The target is the flagellar protein FlgN from Eubacteriales.

Target sequence: METLIDVLDNENTEYEKLIELSKEKTPVIVEGNIEKLQEIIDKEQPIIEVINNLEQKRKETVNDIAIVLNKDVESLNIKNVIQMLENQPSEQNKLAETHDKLSATLRTMAALNENNRMLLEHSLEMVGFEINLYHSMRKAPETANYGKDAYNKGDVLINTSGFDAKQ

Starting minibinder sequence: NFDELKKKIKKLLSAVEDMDSDSDDNKLLILLLRMVLIQVRIFMLFKDLGIDDDDDDDDIDRLYKIFEIASKRYEKIKKQ

Predicted complex (target, then binder):
């Protein structure tokens, strides 16, 4: 239990670092400063490497717990582990507190990252818009029958005035 | 599932990086794919924590659609 709590606390710390970098990204994306954005994302890579190592250690620790508890190994997640500690309220409370802290951190990071992704995706579309303006893009933007083969509806990579005619 | 998507995104990212292009379009695509990877990783961790989100299928669907858009953009850049 102590090892699992330590891994989750360490994961929380690394994601908090990612949150701070994500806050720096937003104005840089709006500014359109690709070089500065690249610098920020390069700072993320060593943090992601640490997260990869913690993920592996967490999975090994959960597997060890499953073996010791002789539980059905279908799917043992952290919430299940917390439930199995009902007879050890001190350890249960510590693990639950760490789980809840990490969950809140991840929700914050996911929201920031999604917002930044949407802003960056829009910037990518605008680069494509300039190219297609050259090719006489007067027709309404229509994502033809999209199907499942690669192209999505909307104009994320195809601008509204004929970006798709460039080919 | 998220693990398959993660592998697909990593493969596409490697392909875009191998183009060795300094264009803004190529750089933006690399940066987009790295952000999508972070989002996939977060959703995978939510699952490991046992956080039950009734919208799991919608989340993976959304990320797959973004991957498809990125893949289309890669093919377009490669032709140029």
């Amino acid at each position: 239990m102590e090892t699992l709590i330590d891994v989750l606390d360490n994961e929380n710390t690394e994601y908090e670092k990612l949150i701070e970098l994500s806050k720096e990204k937003t104005p840089v994306i709006v500014e359109g400063n690709i070089e500065k954005l690249q610098e920020i994302i390069d700072k993320e890579q060593p943090i992601i490497e640490v997260i990869n190592n913690l993920e592996q250690k967490r999975k090994e620790t959960v597997n060890d717990i499953a073996i010791v508890l002789n539980k059905d190994v279908e799917s043992l997640n952290i919430k299940n582990v917390i439930q199995m500690l009902e007879n050890q309220p001190s350890e249960q409370n510590k693990l639950a507190e760490t789980h809840d802290k990490l969950s809140a951190t991840l929700r914050t990071m996911a929201a920031l990252n999604e917002n930044n992704r949407m802003l960056l995706e829009h910037s990518l579309e605008m680069v494509g818009f300039e190219i297609n303006l050259y090719h006489s893009m007067r027709k309404a933007p229509e994502t033809a029958n999209y199907g499942k083969d690669a192209y999505n509806k909307g104009d994320v990579l195809i601008n509204t005035s004929g970006f798709d005619a460039k080919q | 599932n998220f693990d398959e998507l993660k592998k697909k995104i990593k493969k596409l990212l490697s392909a875009v990086e191998d183009m060795d292009s300094d264009s803004d379009d190529n750089k933006l695509l690399i940066l987009l794919l790295r952000m999508v990877l972070i989002q996939v990783r977060i959703f995978m961790l939510f699952k490991d924590l046992g956080i039950d989100d009734d919208d799991d299928d919608d989340d993976i669907d959304r990320l797959y659609k973004i991957f498809e858009i990125a893949s289309k953009r890669y093919e377009k850049i490669k032709k140029q």

Every structure and binding outcome here comes from a computed prediction of the interface, not from measurement.

The first design, L28M+R73V, is predicted to leave the interaction with the target about the same. Binder M28 keeps the leucine's contacts with target I34, L120 and L124 and adds S123, whereas V73 loses the arginine's packing and backbone hydrogen bond at target L124. The pose also shifts, and gains may offset losses. The starting design remains the current lead.

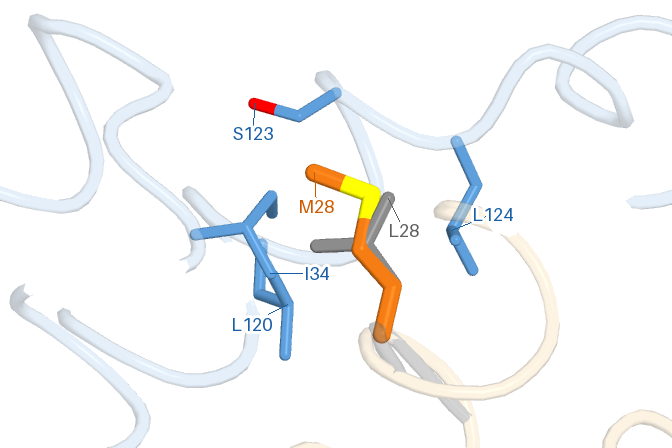
L28M near target I34, L120, S123 and L124, with the old binder laid onto the new pose, the old side chain gray, the new one orange and target residues blue. Each close-up shows one of several predicted models, with close polar atoms joined by dashes; the text follows the consensus of the predictions, so the two can differ.

In the D25L+K65S design, modelled binding is about as strong as in the current lead. Binder D25 only grazes target V127, while leucine lies against the hydrophobic L124, V127 and I131. Binder position 65 has no lasting contact either way. The added packing brings no evident benefit, and neither substitution is kept.

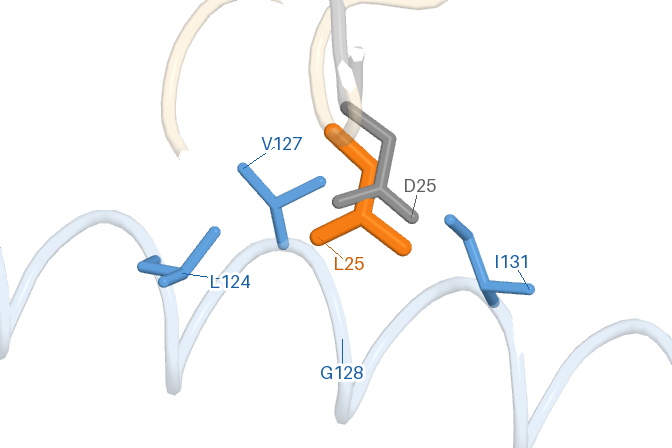
D25L beside target L124, V127, G128 and I131.

According to the model, I51V+K79A moves binding neither up nor down. Shortening binder I51, in a loop, reduces its packing on target S103 to a glancing touch, and binder position 79 stays clear of the target. The loop contact seems to matter little, and the lead stands.

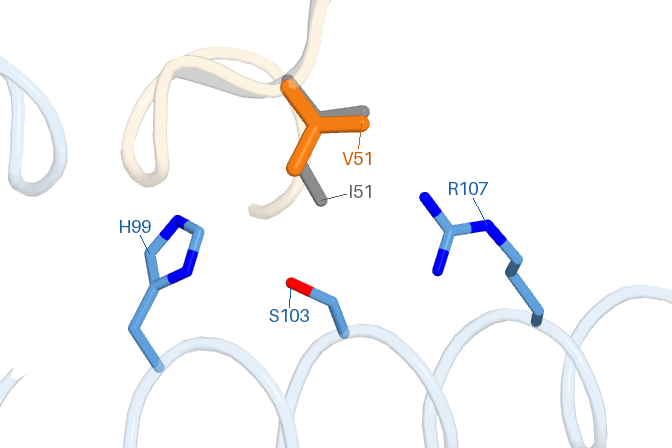
I51V near target H99, S103 and R107.

The F46Y+L49M design is expected to bind about as well as the current lead. Binder Y46 retains target L106 but loses R107. Binder M49 exchanges packing on target I78 for S103 while preserving its backbone hydrogen bonds to K79 and H99, which suggests that another nonpolar side chain can serve here. The pair is not retained.

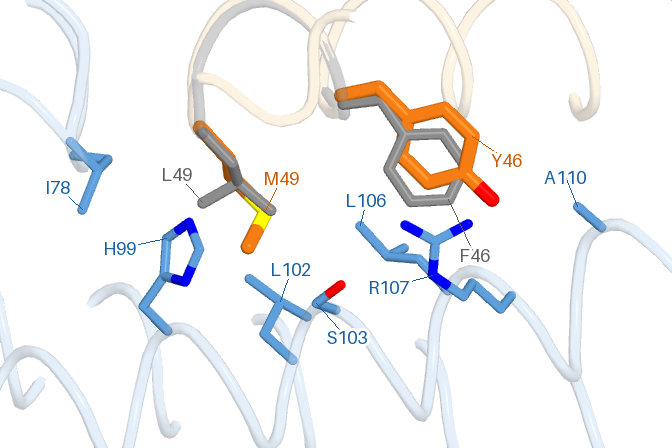
L49M and F46Y among target I78, H99, L102, S103, L106 and R107.

Introduced into the current lead, Q39H+R41N produces a predicted loss in binding. Binder H39 still hydrogen-bonds to target N113 but loses the glutamine's bond to the A110 backbone. Binder R41 has a hydrogen bond to target N52 and a salt bridge to E55, and the shorter asparagine keeps neither. Losing these polar links plausibly explains the decline, although the substitutions cannot be separated. Both are discarded.

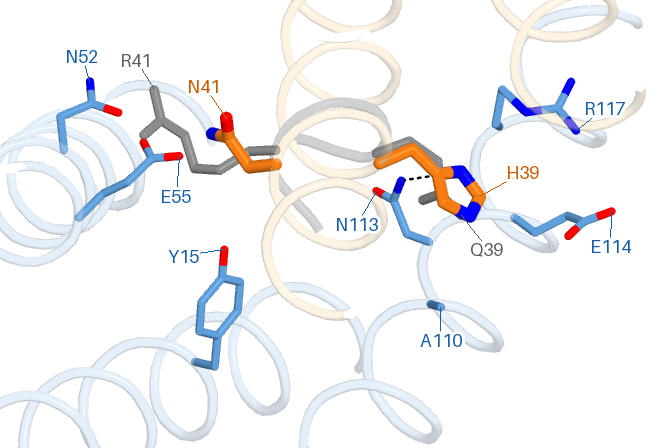
Q39H and R41N with target N52, E55, A110, N113 and E114.

The notable feature of L31F+R73K is that it strengthens the predicted interaction. In the binder's second helix, F31 keeps the leucine's contacts with target L37, Q38 and I41 and also reaches I34. Binder K73 loses the hydrogen bond to the target L124 backbone, and binder R34 trades a salt bridge with target D42 for a hydrogen bond to Q45. The aromatic ring may cover its largely hydrophobic patch more fully, though its effect is not isolated. This design becomes the current lead.

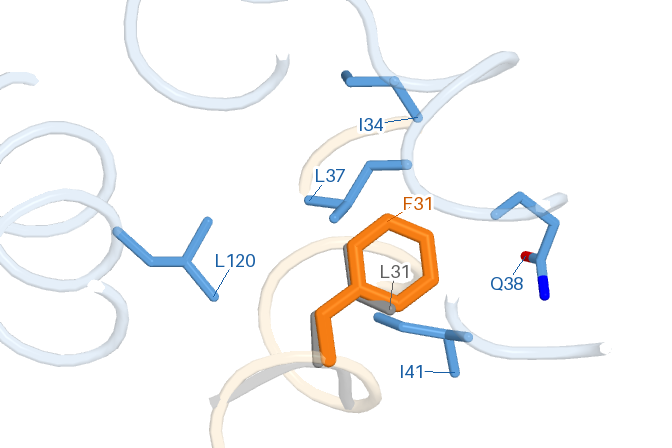
L31F against target I34, L37, Q38, I41 and L120.

With L32F+I66D+K76F, the computed association is about as strong as in the current lead. Binder F32 adds target E121 to its contacts, and F76 merely brushes target I131 and N132. Binder D66 forms a salt bridge with target R117 but also approaches the acidic E121, so attraction and repulsion may cancel. None is carried forward.

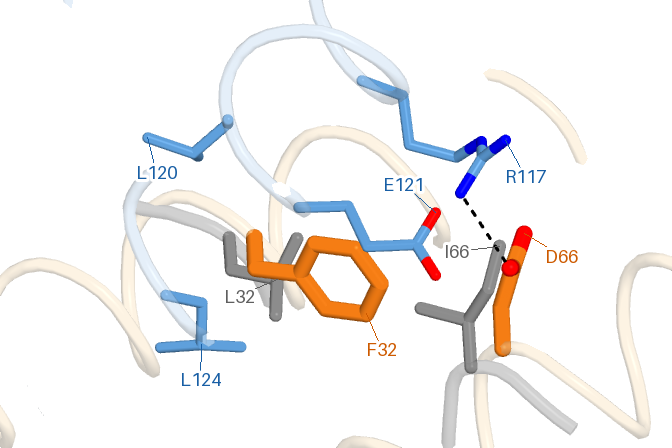
L32F and I66D near target R117, L120, E121 and L124.

In the model, binding after Q39E+F46Q+I51T stays level with the current lead. Binder E39 gives up hydrogen bonds to target A110 and N113 for a salt bridge to R117, close to the like-charged E114. Binder Q46 still rests on target L106 but leaves R107, and T51 hardly reaches target S103. An aromatic ring thus appears dispensable at position 46. The lead is unchanged.

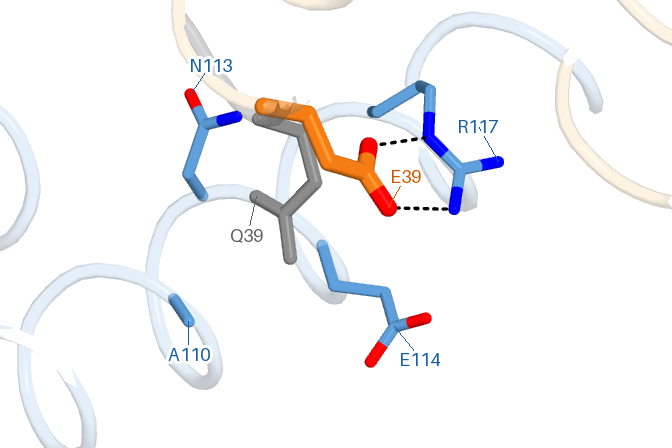
Q39E among target A110, N113, E114 and R117.

The D24Q+R41Q design is predicted to bind about as tightly as the current lead. Binder Q24 meets target I34 just as the aspartate does. Binder Q41 loses the salt bridge to target E55 but keeps the hydrogen bond to N52, so a neutral polar link may suffice. Neither substitution is adopted.

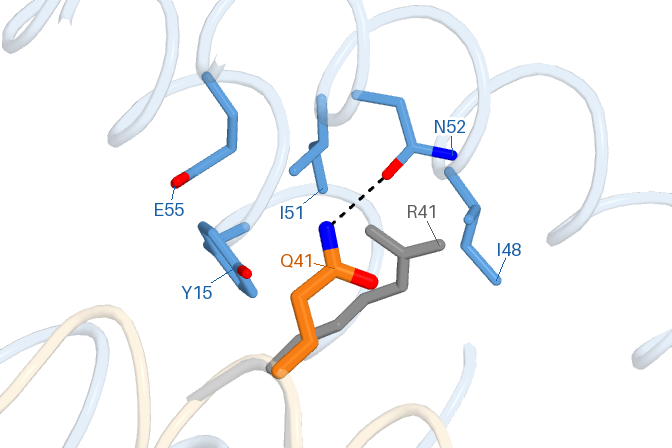
R41Q facing target Y15, I48, I51, N52 and E55.

Placed in the current lead, D24K+L49R causes a large loss in predicted binding. Binder K24 largely withdraws from target I34. Binder R49 gains a salt bridge to target E11, but sits near the positive R58 and loses both the packing on I78 and the backbone hydrogen bonds to K79 and H99. Neighbouring binder D48 also loses its backbone bond to target I78. A long, charged side chain probably disrupts this leucine site, although D24K may contribute. The design is dropped.

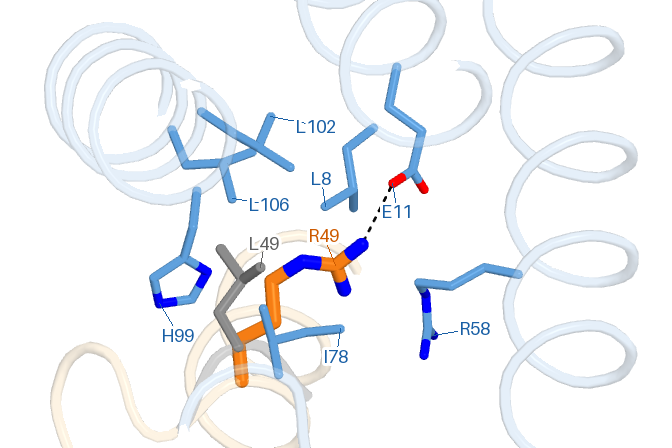
L49R among target E11, R58, I78, H99 and L102.

The main point about R34K+I42M+K76Y is that it leaves the modelled interaction much as it is. Binder K34 loses the hydrogen bond to target Q45. Binder M42 keeps target Y15, L106, M109 and A110 and adds N113, while Y76 finds target I131. The extra packing may compensate for the lost bond, and the lead holds.

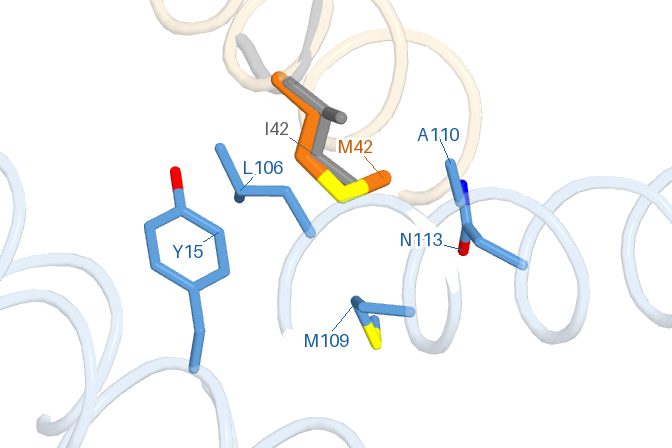
I42M against target Y15, L106, M109, A110 and N113.

In the F31Y+G50L design, predicted binding is weaker than in the current lead. Binder Y31 gains a hydrogen bond to target Q38 but loses I34. In the loop, binder L50 settles against target N77 and K79, while binder L49 loses its backbone bond to target K79. The hydroxyl may suit the hydrophobic patch poorly, or the loop may need glycine's conformational freedom. Both substitutions are set aside.

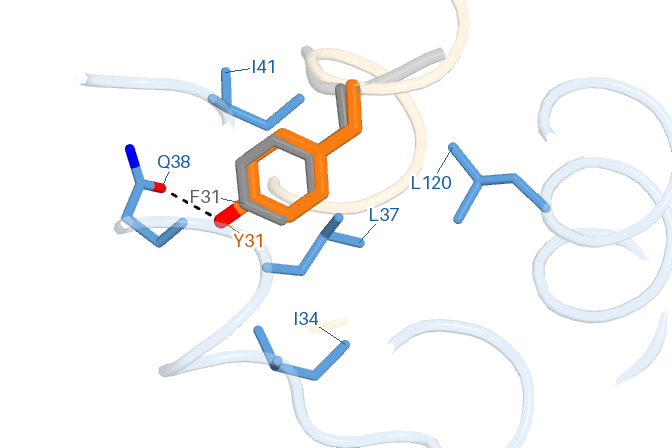
F31Y beside target I34, L37, Q38, I41 and L120.

By the model's estimate, M35I+Q39E+L49I neither raises nor lowers binding. Binder I35 loses target K25 but retains N116, R117 and L120, and E39 again pairs with target R117. Binder I49 preserves the leucine's packing and backbone hydrogen bonds, consistent with a site that accepts various nonpolar shapes. The lead stays in place.

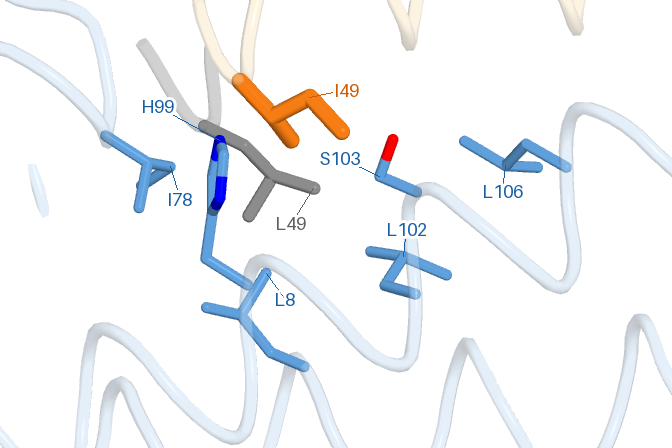
L49I among target I78, H99, L102 and S103.

The M35T+I69K+A70L design is expected to bind more tightly than the current lead. The smaller binder T35 keeps its backbone hydrogen bond to target N113 and its contact with R117, but releases K25, N116 and L120. In the third helix, binder K69 turns a marginal contact with target E121 into a salt bridge, while L70 makes no stable contact. Elsewhere, binder L28, L29 and F31 gain packing on target S123, L124 and L120, respectively. Less bulk at position 35 may let the helix seat differently, but no single substitution can be credited. All three pass into the new lead.

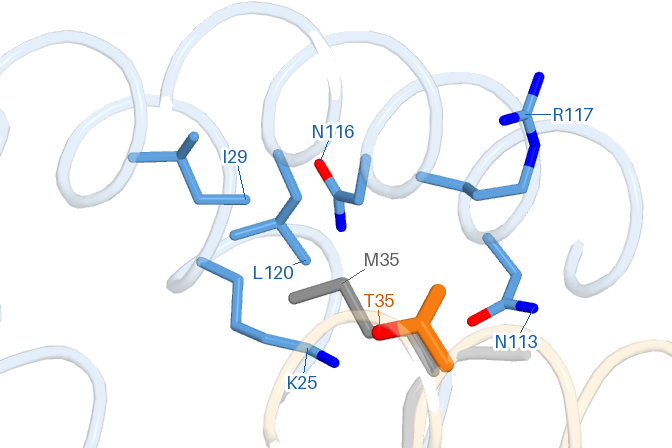
M35T near target K25, N113, N116, R117 and L120.

Added to the current lead, F2L+K47N+R62K yields no net change in computed binding. Binder position 2 stays off the interface, and position 47 only skims target N77 with either residue. Binder K62 keeps the arginine's salt bridge to target E114, though near the positive R117, so either basic residue seems adequate. The substitutions are not kept.

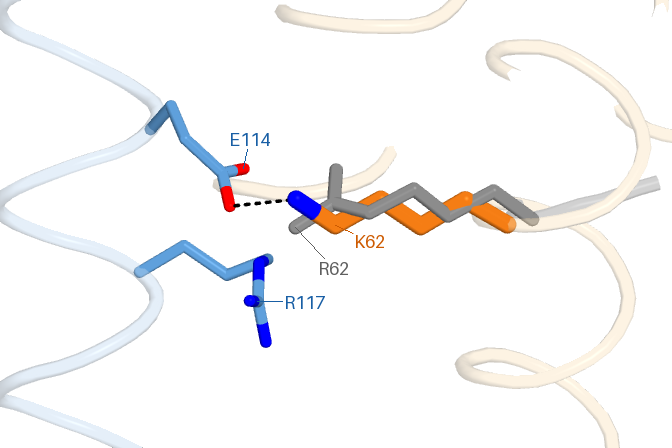
R62K with target E114 and R117.

For Q39E+R41S, the prediction is an essentially unaltered interaction. Binder E39 replaces its hydrogen bonds with a salt bridge to target R117, and S41 loses target N52 but hydrogen-bonds to E55. Binder K69 loses its salt bridge to target E121 without an overall penalty, which cautions against treating that pair as essential. The lead is retained.

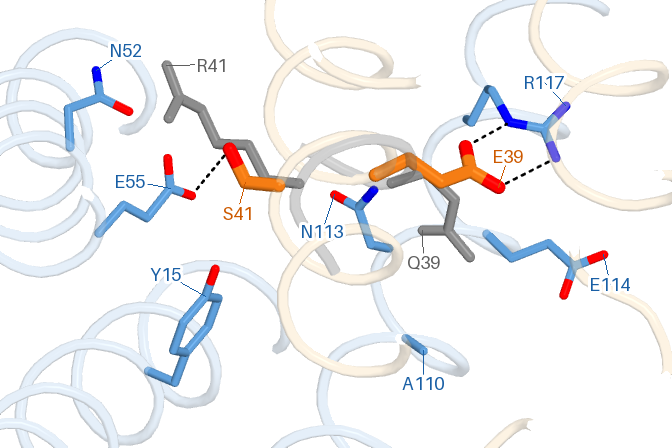
Q39E and R41S with target N52, E55, A110, N113, E114 and R117.

The best design overall is L31F+M35T+I69K+A70L+R73K. It is predicted to bind better than the starting design, and its interface is modelled with confidence.

Final sequence: NFDELKKKIKKLLSAVEDMDSDSDDNKLLIFLLRTVLIQVRIFMLFKDLGIDDDDDDDDIDRLYKIFEKLSKKYEKIKKQ

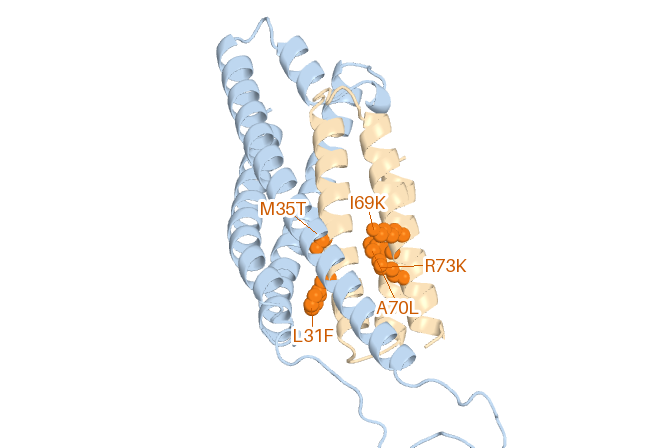
The final complex, with the target pale blue, the binder pale orange and side chains that differ from the start shown as orange spheres.

The predictions favor a binder whose second helix carries the interface, with hydrophobic packing at both ends. At one end, binder L28, L29, F31 and L32 cover the target surface around I34, L37, I41, L120 and L124. Phenylalanine at position 31 and the small threonine at 35 each belong to an improved design, though neither is tested alone. At the other end, binder I42, L45 and F46 gather around target L106, D48 pairs with target R58, and the backbone of D48 and L49 bonds to target I78 and K79. Leucine, isoleucine and methionine all suit position 49.

Between these regions, the predictions favor polar partners but allow latitude: glutamine or glutamate at binder position 39, and a side chain at 41 that can bond to target N52 or E55. Basic residues at binder positions 62 and 69 complement target E114 and E121, whereas extra hydrophobic contact near target I131 brings no evident gain. The features to avoid, each inferred from paired substitutions, are histidine at 39 together with asparagine at 41, tyrosine at 31 together with leucine in place of G50, and above all arginine at 49, which alongside D24K accompanies the loss of backbone pairing and the largest fall in predicted binding.